The target was 2-iminobutanoate/2-iminopropanoate deaminase from Atribacterota: MDSIQVVVAGPKNVPYSGALYAGDFIYVSGQVPLDESKQVVGEDIETQTTFVLEKIETLLAKAGANLNHIVKTTVFLTDMKNFSKMNEAYGKKFKDIYPCRSCIEVGQLPAPVLIEIEAIAYFPKK

The starting binder was a nanobody of 125 residues: QVQLVESGGGSVQAGGSLRLSCAASGRSISDDNLAWFRQAPGKERENVAVIFAIDGILYYAESVKGRFTISRDNAKNTVYLQMNSLKPEDTAVYYCAANPNRFNWSIKPEAFDYWGQGTQVTVSS

Co-folded model of the target and the binder:
Amino acid sequence: MDSIQVVVAGPKNVPYSGALYAGDFIYVSGQVPLDESKQVVGEDIETQTTFVLEKIETLLAKAGANLNHIVKTTVFLTDMKNFSKMNEAYGKKFKDIYPCRSCIEVGQLPAPVLIEIEAIAYFPKK
Amino acid sequence: QVQLVESGGGSVQAGGSLRLSCAASGRSISDDNLAWFRQAPGKERENVAVIFAIDGILYYAESVKGRFTISRDNAKNTVYLQMNSLKPEDTAVYYCAANPNRFNWSIKPEAFDYWGQGTQVTVSS
């Protein structure tokens, strides 16, 4: 029976993990463009997208993985008018194979931000 | 009756510091999203900083990041704005505001139900 390994614990006082390793996959909780001091990073979608993907990269690195191991993302936007600019910043972060993706507009995110991204990476231990 | 009263405004030379306080009465603001806005002559009122009730999430306008710090003291029912490295372009009337709906993440003025009367900050070169 495979065990679930915590790669990154969640913040205090919240009922979720930062990242989990289960089977051959790493599951990364949705990241928002907040820094360690809980400040919003960037006012435009390009800056926020870049920062979120860098946060995901940092979480994956704790398991020895990187952005190229991502096979699925879900992108949550507060305004679909940002889709093209989000795509531009997002695309710069992947070089070989783009992940599968869903992108949807939501009413609100749990911070005054434009974007949230969750990710699943394929990273077998063999 | 709910009142928000700002204090700590005044005149200071560029590079100086000021600390604004906003004392609330008539209700507890411990579960509110709290903000500072400012309005310079001939300009629209702009958000300066917000401290959210949930998780203490912070928002700062780009023009003040690294120089201003918003904080709250729930025991004193007070919100603060520490303003460092002040510039002449920071000259404005500063208003504190409260949004009683802590699940409303908007930083626009329309989201805030309670407002102070404002305090003048003047930064001379």
């Amino acid at each position: 029976m495979d065990s679930i390994q915590v790669v990154v614990a969640g913040p205090k006082n919240v009922p979720y993990s930062g990242a989990l390793y289960a089977g051959d996959f790493i599951y990364v909780s949705g990241q928002v463009p907040l820094d360690e001091s809980k400040q919003v990073v960037g006012e435009d979608i390009e800056t926020q997208t870049t920062f979120v993907l860098e946060k995901i990269e940092t979480l994956l690195a704790k398991a020895g993985a990187n952005l190229n191991h991502i096979v699925k993302t879900t992108v949550f936007l507060t305004d679909m008018k940002n889709f093209s600019k989000m795509n531009e910043a997002y695309g710069k972060k992947f070089k070989d194979i783009y992940p599968c993706r869903s992108c949807i507009e939501v009413g609100q995110l749990p911070a005054p931000v434009l974007i949230e991204i969750e990710a699943i990476a394929y990273f077998p231990k063999k | 009756q709910v009142q928000l009263v700002e204090s700590g405004g005044g005149s200071v030379q560029a590079g100086g510091s000021l600390r604004l306080s906003c004392a609330a009465s008539g209700r507890s603001i411990s579960d509110d999203n709290l903000a500072w806005f400012r309005q310079a002559p001939g300009k629209e009122r702009e958000n300066v900083a917000v401290i959210f009730a949930i998780d203490g999430i912070l928002y700062y306008a780009e023009s003040v990041k690294g120089r201003f710090t918003i904080s709250r003291d729930n025991a004193k029912n007070t919100v603060y704005l520490q303003m460092n490295s002040l510039k002449p372009e920071d000259t404005a009337v500063y208003y504190c505001a409260a949004n009683p709906n802590r699940f409303n993440w908007s930083i626009k003025p329309e989201a805030f139900d309670y407002w102070g009367q404002g305090t003048q900050v003047t930064v001379s070169s």

The site lay in two target loops, one running from Leu34 to Glu43 and the other from Gln108 to Pro112, with Val14 nearby. The binder met them with CDR2, the framework just after it, and CDR3. Numbering is sequential along each chain and follows no antibody scheme. All structures and changes in binding described here were computed, not measured.

Carrying Gly56 to Val and Tyr59 to Gly, both in CDR2, the binder was predicted to bind less well than the starting design. Gly56 had only grazed target Lys38, whereas Tyr59 had packed against target Val40 and hydrogen-bonded to Glu43. The variant had no reliable pose. Losing the ring was a plausible cause, though valine might also have strained the loop.

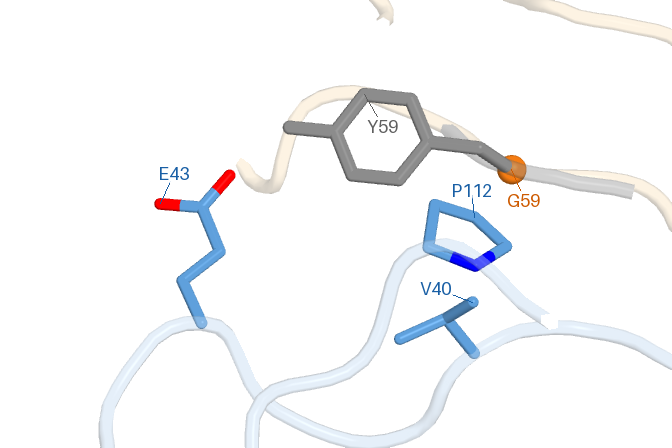
Tyr59 to Gly, laid onto the earlier pose near Val40, Glu43 and Pro112, with the old side chain gray, the new one orange and target residues blue. Only one of the repeated predictions is pictured each time, with dashes for its possible hydrogen bonds; the text goes by what most predictions agree on, which may be fewer bonds.

The model output for Asn104 to Tyr, in CDR3, was impaired binding. The asparagine had made only marginal contact with target Gln108, yet the variant could not be placed with confidence. The old contact did not explain this, and Asn104 may have helped shape its loop.

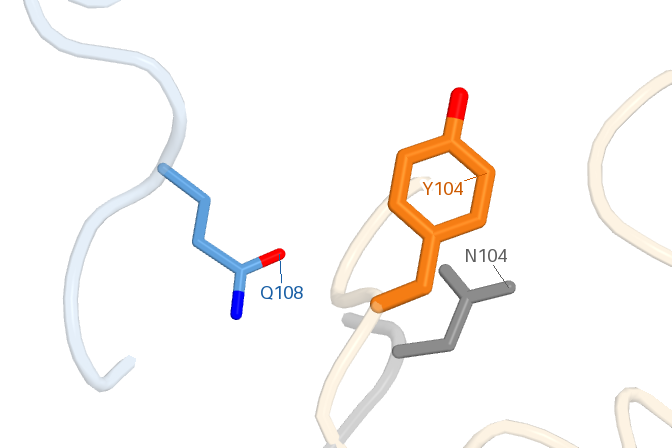
Asn104 to Tyr beside target Gln108.

Asp55 to Gly in CDR2, with Phe103 to Gly in CDR3, was expected to weaken binding. Asp55 had formed a backbone hydrogen bond to target Lys38, and Phe103 had brushed target Gln108. No dependable pose emerged. Glycine can still make backbone bonds, so added flexibility in two loops was a possible cause.

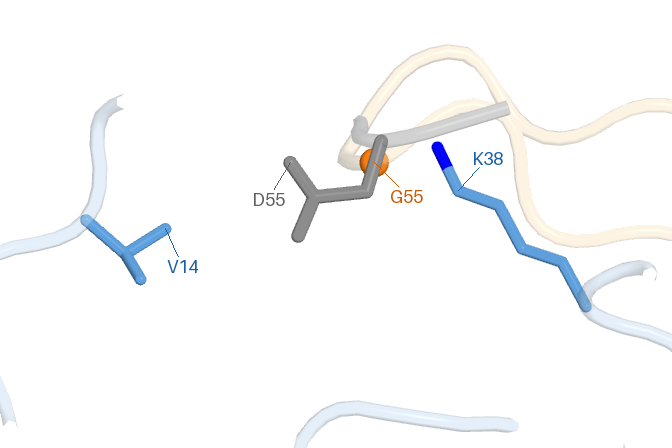
Asp55 to Gly near target Val14 and Lys38.

With Asp55 to Glu and Tyr59 to Trp, the binder was predicted to bind better. The longer glutamate kept the backbone bond to target Lys38 and also packed against that residue. Trp59 gave up the hydrogen bond to target Glu43 but touched both Val40 and Pro112, its broad ring spanning the two target loops. Either replacement could have supplied the gain, and this variant became the current lead.

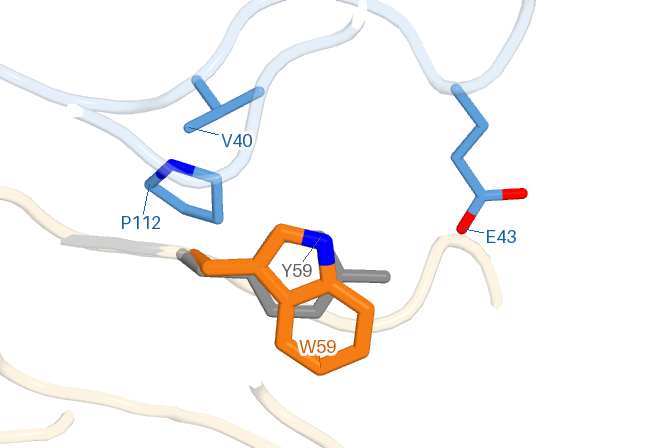
Tyr59 to Trp among target Val40, Glu43 and Pro112.

For Leu58 to His in CDR2, with Asn104 to Arg, the model gave greatly impaired binding. Leu58 had paired its backbone with those of target Lys38 and Val40 while packing against Gln39, and Asn104 had lain at the fringe of target Gln108. The variant had no credible pose. Histidine may have disturbed the pairing, but position 104 had already proved sensitive on its own.

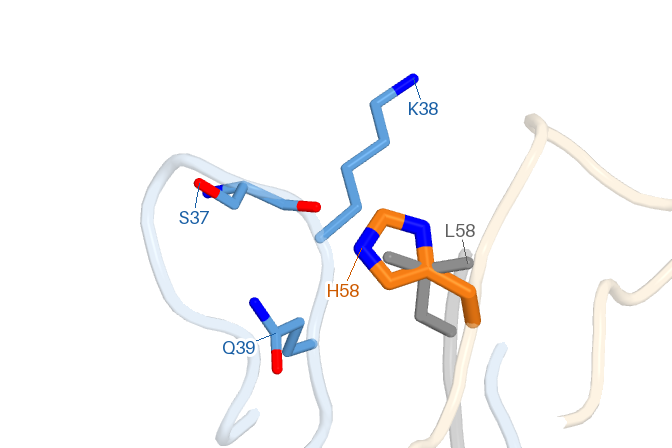
Leu58 to His beside target Ser37, Lys38 and Gln39.

Asn99 to Ser and Phe103 to Tyr, both in CDR3, were expected to improve binding greatly. Position 99 made no lasting target contact in either form. Position 103, which by now formed a backbone hydrogen bond to target Gln108, kept it as tyrosine. These contacts did not account for the gain, which may have come from a better-organized loop. Both replacements entered the current lead.

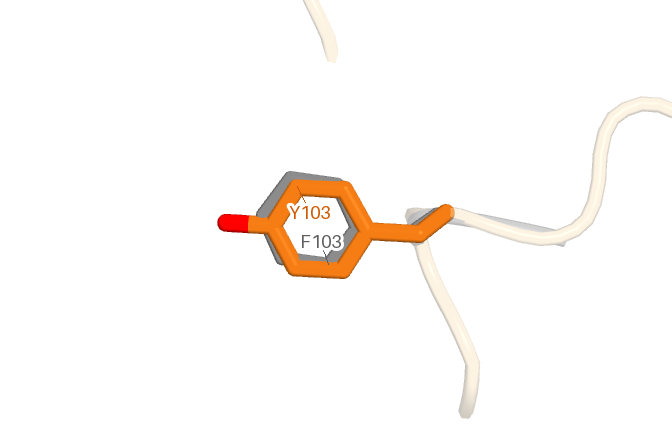
Phe103 to Tyr, with no target residue close enough to be drawn.

Carrying Glu55 to Gly and, in CDR3, Trp105 to Phe, the binder was about level with the current lead in predicted binding. Glu55 had formed a salt bridge with target Lys38 in that lead, and glycine left only a backbone hydrogen bond. Phe105 kept the tryptophan's backbone bond to target Gln108 and its packing against Gln108, Pro110 and Ala111, but no longer reached Pro112. The replacements could have been individually neutral or could have cancelled, and neither was adopted from this variant.

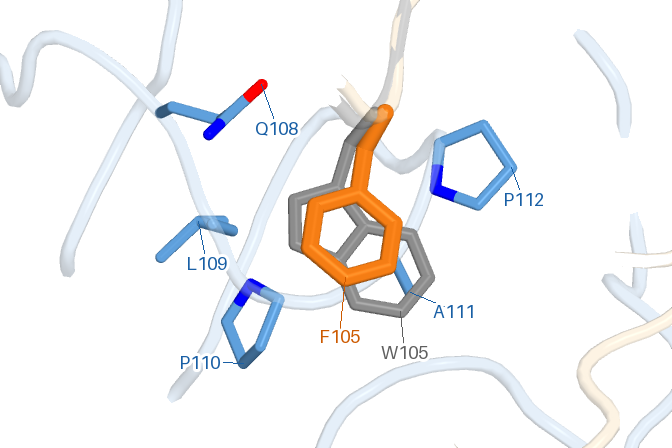
Trp105 to Phe against target Gln108 through Pro112.

Modelling Ile57 to Phe and Trp59 to Phe, both in CDR2, gave impaired binding. Phe57 retained the isoleucine's packing against target Leu34 and Ala111 and added Pro112. Phe59, however, left target Val40 and Pro112 and rested against Glu43, a poor partner for a nonpolar ring. Binder Trp105 also traded its bond to target Gln108 for hydrogen bonds to the backbones of Leu109 and Ala111. The lost hydrophobic bridge at 59 was a likely, though unisolated, cost.

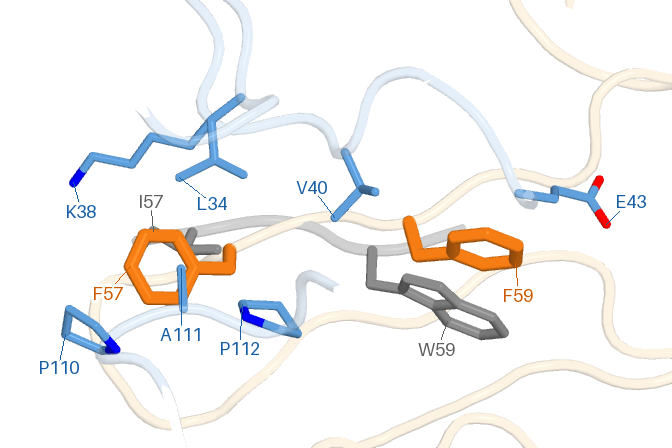
Ile57 to Phe and Trp59 to Phe near target Leu34, Val40, Glu43 and Pro112.

Phe52 to Ala in CDR2, with Ile107 to Val in CDR3, was expected to weaken binding severely. Phe52 had packed against target Pro112, and Ile107 had just reached it. With both side chains shortened, no trustworthy pose remained. Aromatic rings stack well on proline, so the variant had probably lost important cover for that residue.

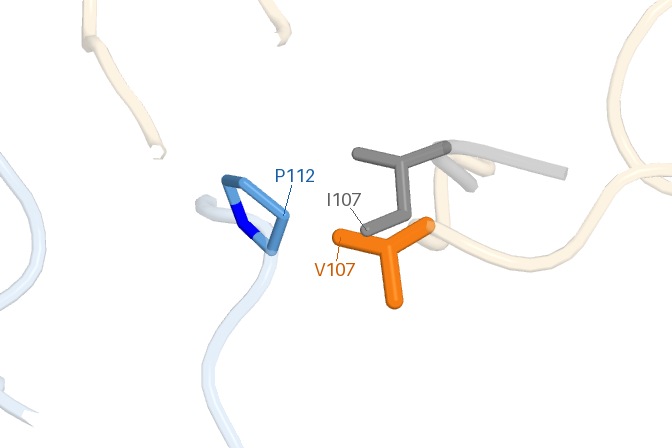
Ile107 to Val beside target Pro112.

With Phe52 to Ile and Asn104 to Ser, the binder was predicted to fall far below the current lead. The phenylalanine had lain against target Pro112 and the asparagine at the edge of Gln108, and the variant could not be positioned reliably. Isoleucine is hydrophobic but lacks a flat face, which may have mattered, although the replacement at 104 could equally have been responsible.

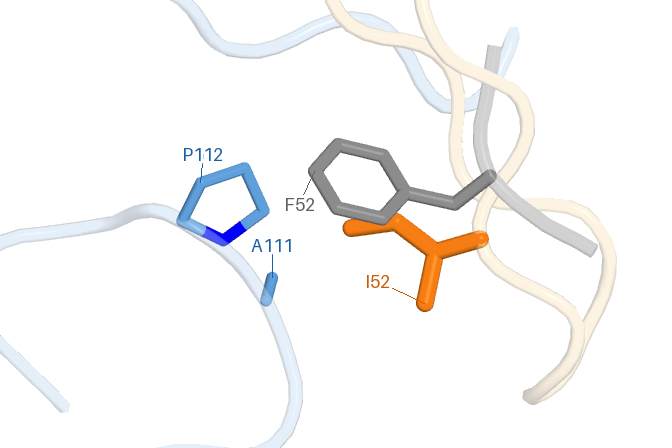
Phe52 to Ile near target Ala111 and Pro112.

The model output for Trp105 to Phe alone was improved binding. The smaller ring again preserved the backbone bond to target Gln108 and the packing against Gln108, Pro110 and Ala111, while dropping Pro112. It may simply have fitted more comfortably, as binder Phe52 and Trp59 already covered that proline. This variant became the current lead. It also implied that Glu55 to Gly had earlier cancelled a gain, presumably by removing the salt bridge.

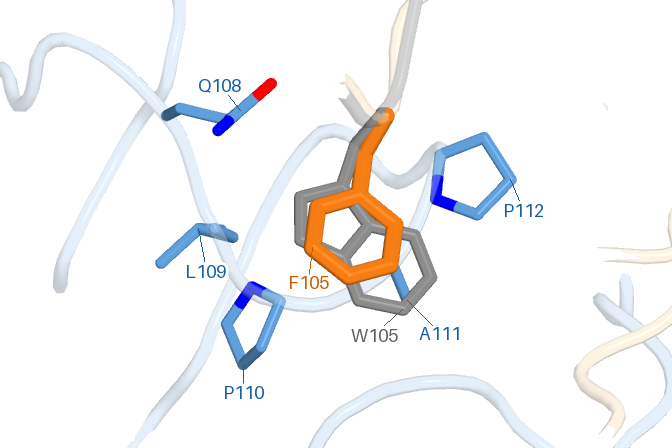
Trp105 to Phe alone, against target Gln108 through Pro112.

Tyr103 to Ser was expected to weaken binding. The backbone hydrogen bond to target Gln108 survived, so direct contacts offered no explanation. Serine kept a hydroxyl but lost the ring, which suggested that the ring helped support CDR3.

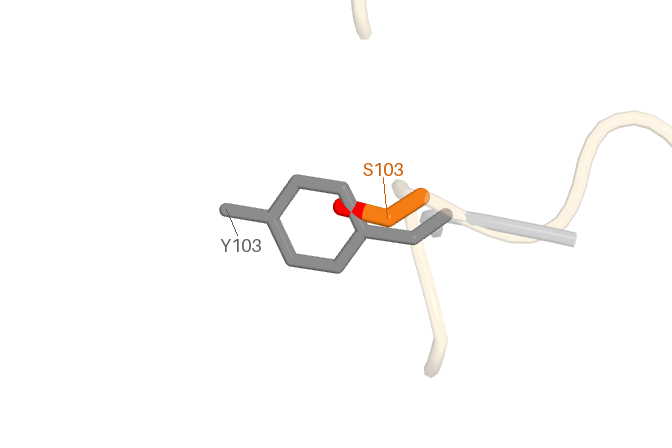
Tyr103 to Ser, with no target residue close enough to be drawn.

Carrying Phe105 to Tyr, the binder was essentially unchanged in predicted binding. Tyrosine reproduced the backbone bond to target Gln108 and the packing against Gln108, Pro110 and Ala111. Its hydroxyl found no new partner on the target, and the current lead kept phenylalanine.

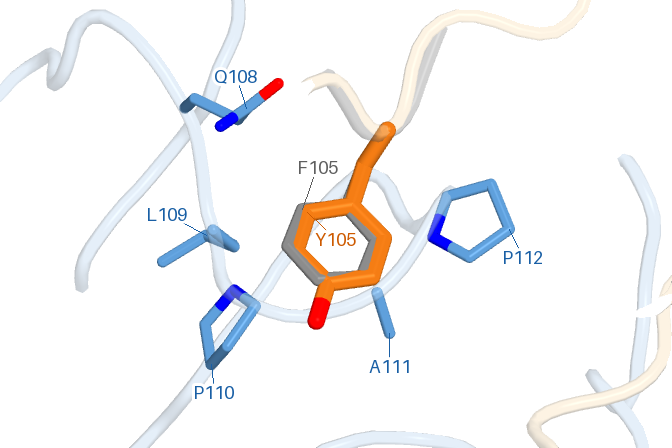
Phe105 to Tyr against target Gln108 through Pro112.

For Ile57 to Leu with Trp59 to Phe, the model gave greatly impaired binding. Ile57 had packed against target Leu34 and Ala111, and Trp59 against Val40 and Pro112, but the variant had no convincing pose. Both residues had linked the two target loops, and altered branching or a smaller ring could have spoiled that fit. Their separate effects remained unknown.

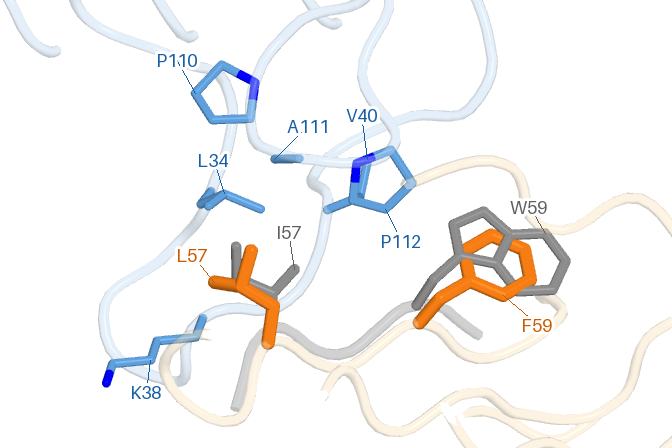
Ile57 to Leu and Trp59 to Phe near target Leu34, Val40, Ala111 and Pro112.

Ile107 to Trp was expected to weaken binding sharply. The isoleucine packed against target Pro112 in the current lead, and so did the tryptophan, while binder Ile57 and Phe105 gained contact with the same proline. The added contacts did not explain the decline, though the bulky ring may have crowded an already occupied corner.

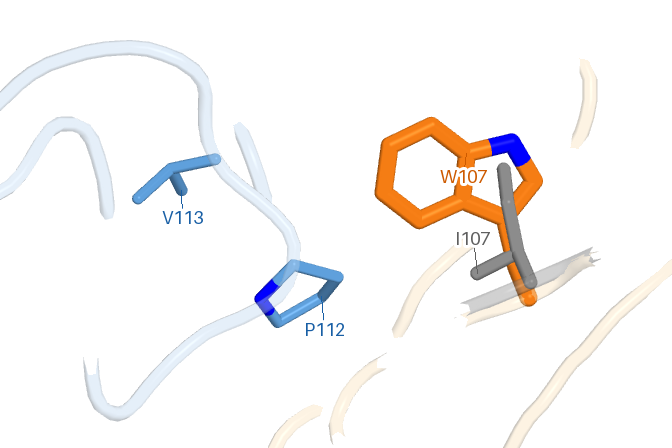
Ile107 to Trp beside target Pro112 and Val113.

With Phe52 to Met and Phe105 to Ile, the binder was predicted to be far weaker than the current lead. Met52 still packed against target Pro112. Ile105 touched target Gln108 and Ala111 but lost both Pro110 and the backbone bond to Gln108. The visible damage was therefore at 105, although removing the ring at 52 may also have contributed.

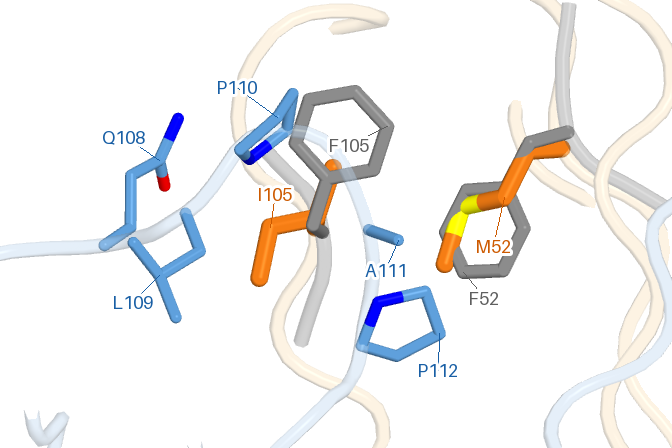
Phe105 to Ile and Phe52 to Met along target Gln108 through Pro112.

Modelling Phe105 to His gave greatly impaired binding. Histidine kept the backbone bond to target Gln108, still packed against Pro110 and Ala111, and added a hydrogen bond to the backbone of Leu109. However, it lost the packing against Gln108, and binder Glu55 lost its salt bridge with target Lys38. The small, polar ring seemed a poor match for this largely nonpolar patch.

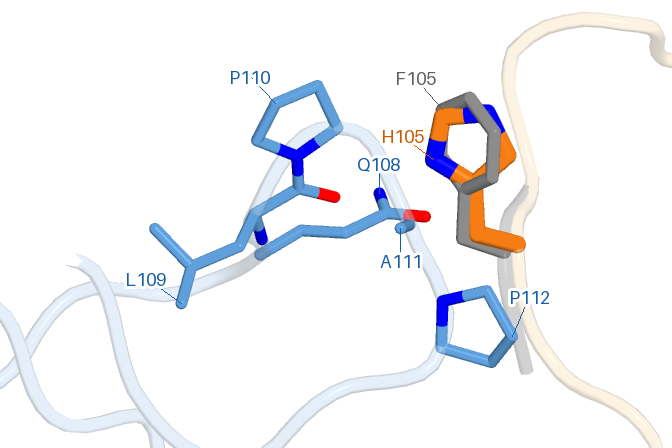
Phe105 to His against target Gln108 through Pro112.

The best design overall carried Asp55 to Glu, Tyr59 to Trp, Asn99 to Ser, Phe103 to Tyr and Trp105 to Phe. It had a confidently modelled interface and was predicted to bind far better than the start. Its sequence was: QVQLVESGGGSVQAGGSLRLSCAASGRSISDDNLAWFRQAPGKERENVAVIFAIEGILWYAESVKGRFTISRDNAKNTVYLQMNSLKPEDTAVYYCAASPNRYNFSIKPEAFDYWGQGTQVTVSS

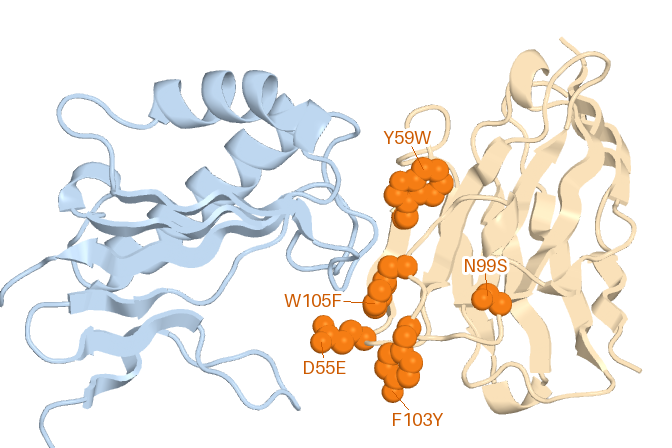
The final complex, with the target pale blue, the binder pale orange and the side chains that differ from the start as orange spheres.

The predictions favored a binder that held both target loops together. On the first loop, this meant Glu55 opposite target Lys38, and the backbone of Leu58 paired with target Lys38 and Val40. Framework residues Tyr60, Glu62 and Lys65 added contacts with target Gln39, Glu43 and Val40 respectively. They were never varied, and Glu62 left two like charges close together. Between the loops, the favored side chains were hydrophobic: Ile57 on target Leu34 and Ala111, and Trp59 on Val40 and Pro112.

On the second loop, the predictions favored Phe52 and the moderately sized Ile107 around target Pro112, and phenylalanine or tyrosine at 105 over target Gln108, Pro110 and Ala111. Backbone bonds from 103 and 105 to target Gln108 completed the grip, with Ser99, Tyr103 and Asn104 perhaps shaping CDR3. The predictions argued against tryptophan at 107, histidine at 105, serine at 103 and tyrosine at 104. Less firmly, since the evidence came from paired replacements, they also discouraged glycine at 55 and removal of the rings at 52, 59 and 105.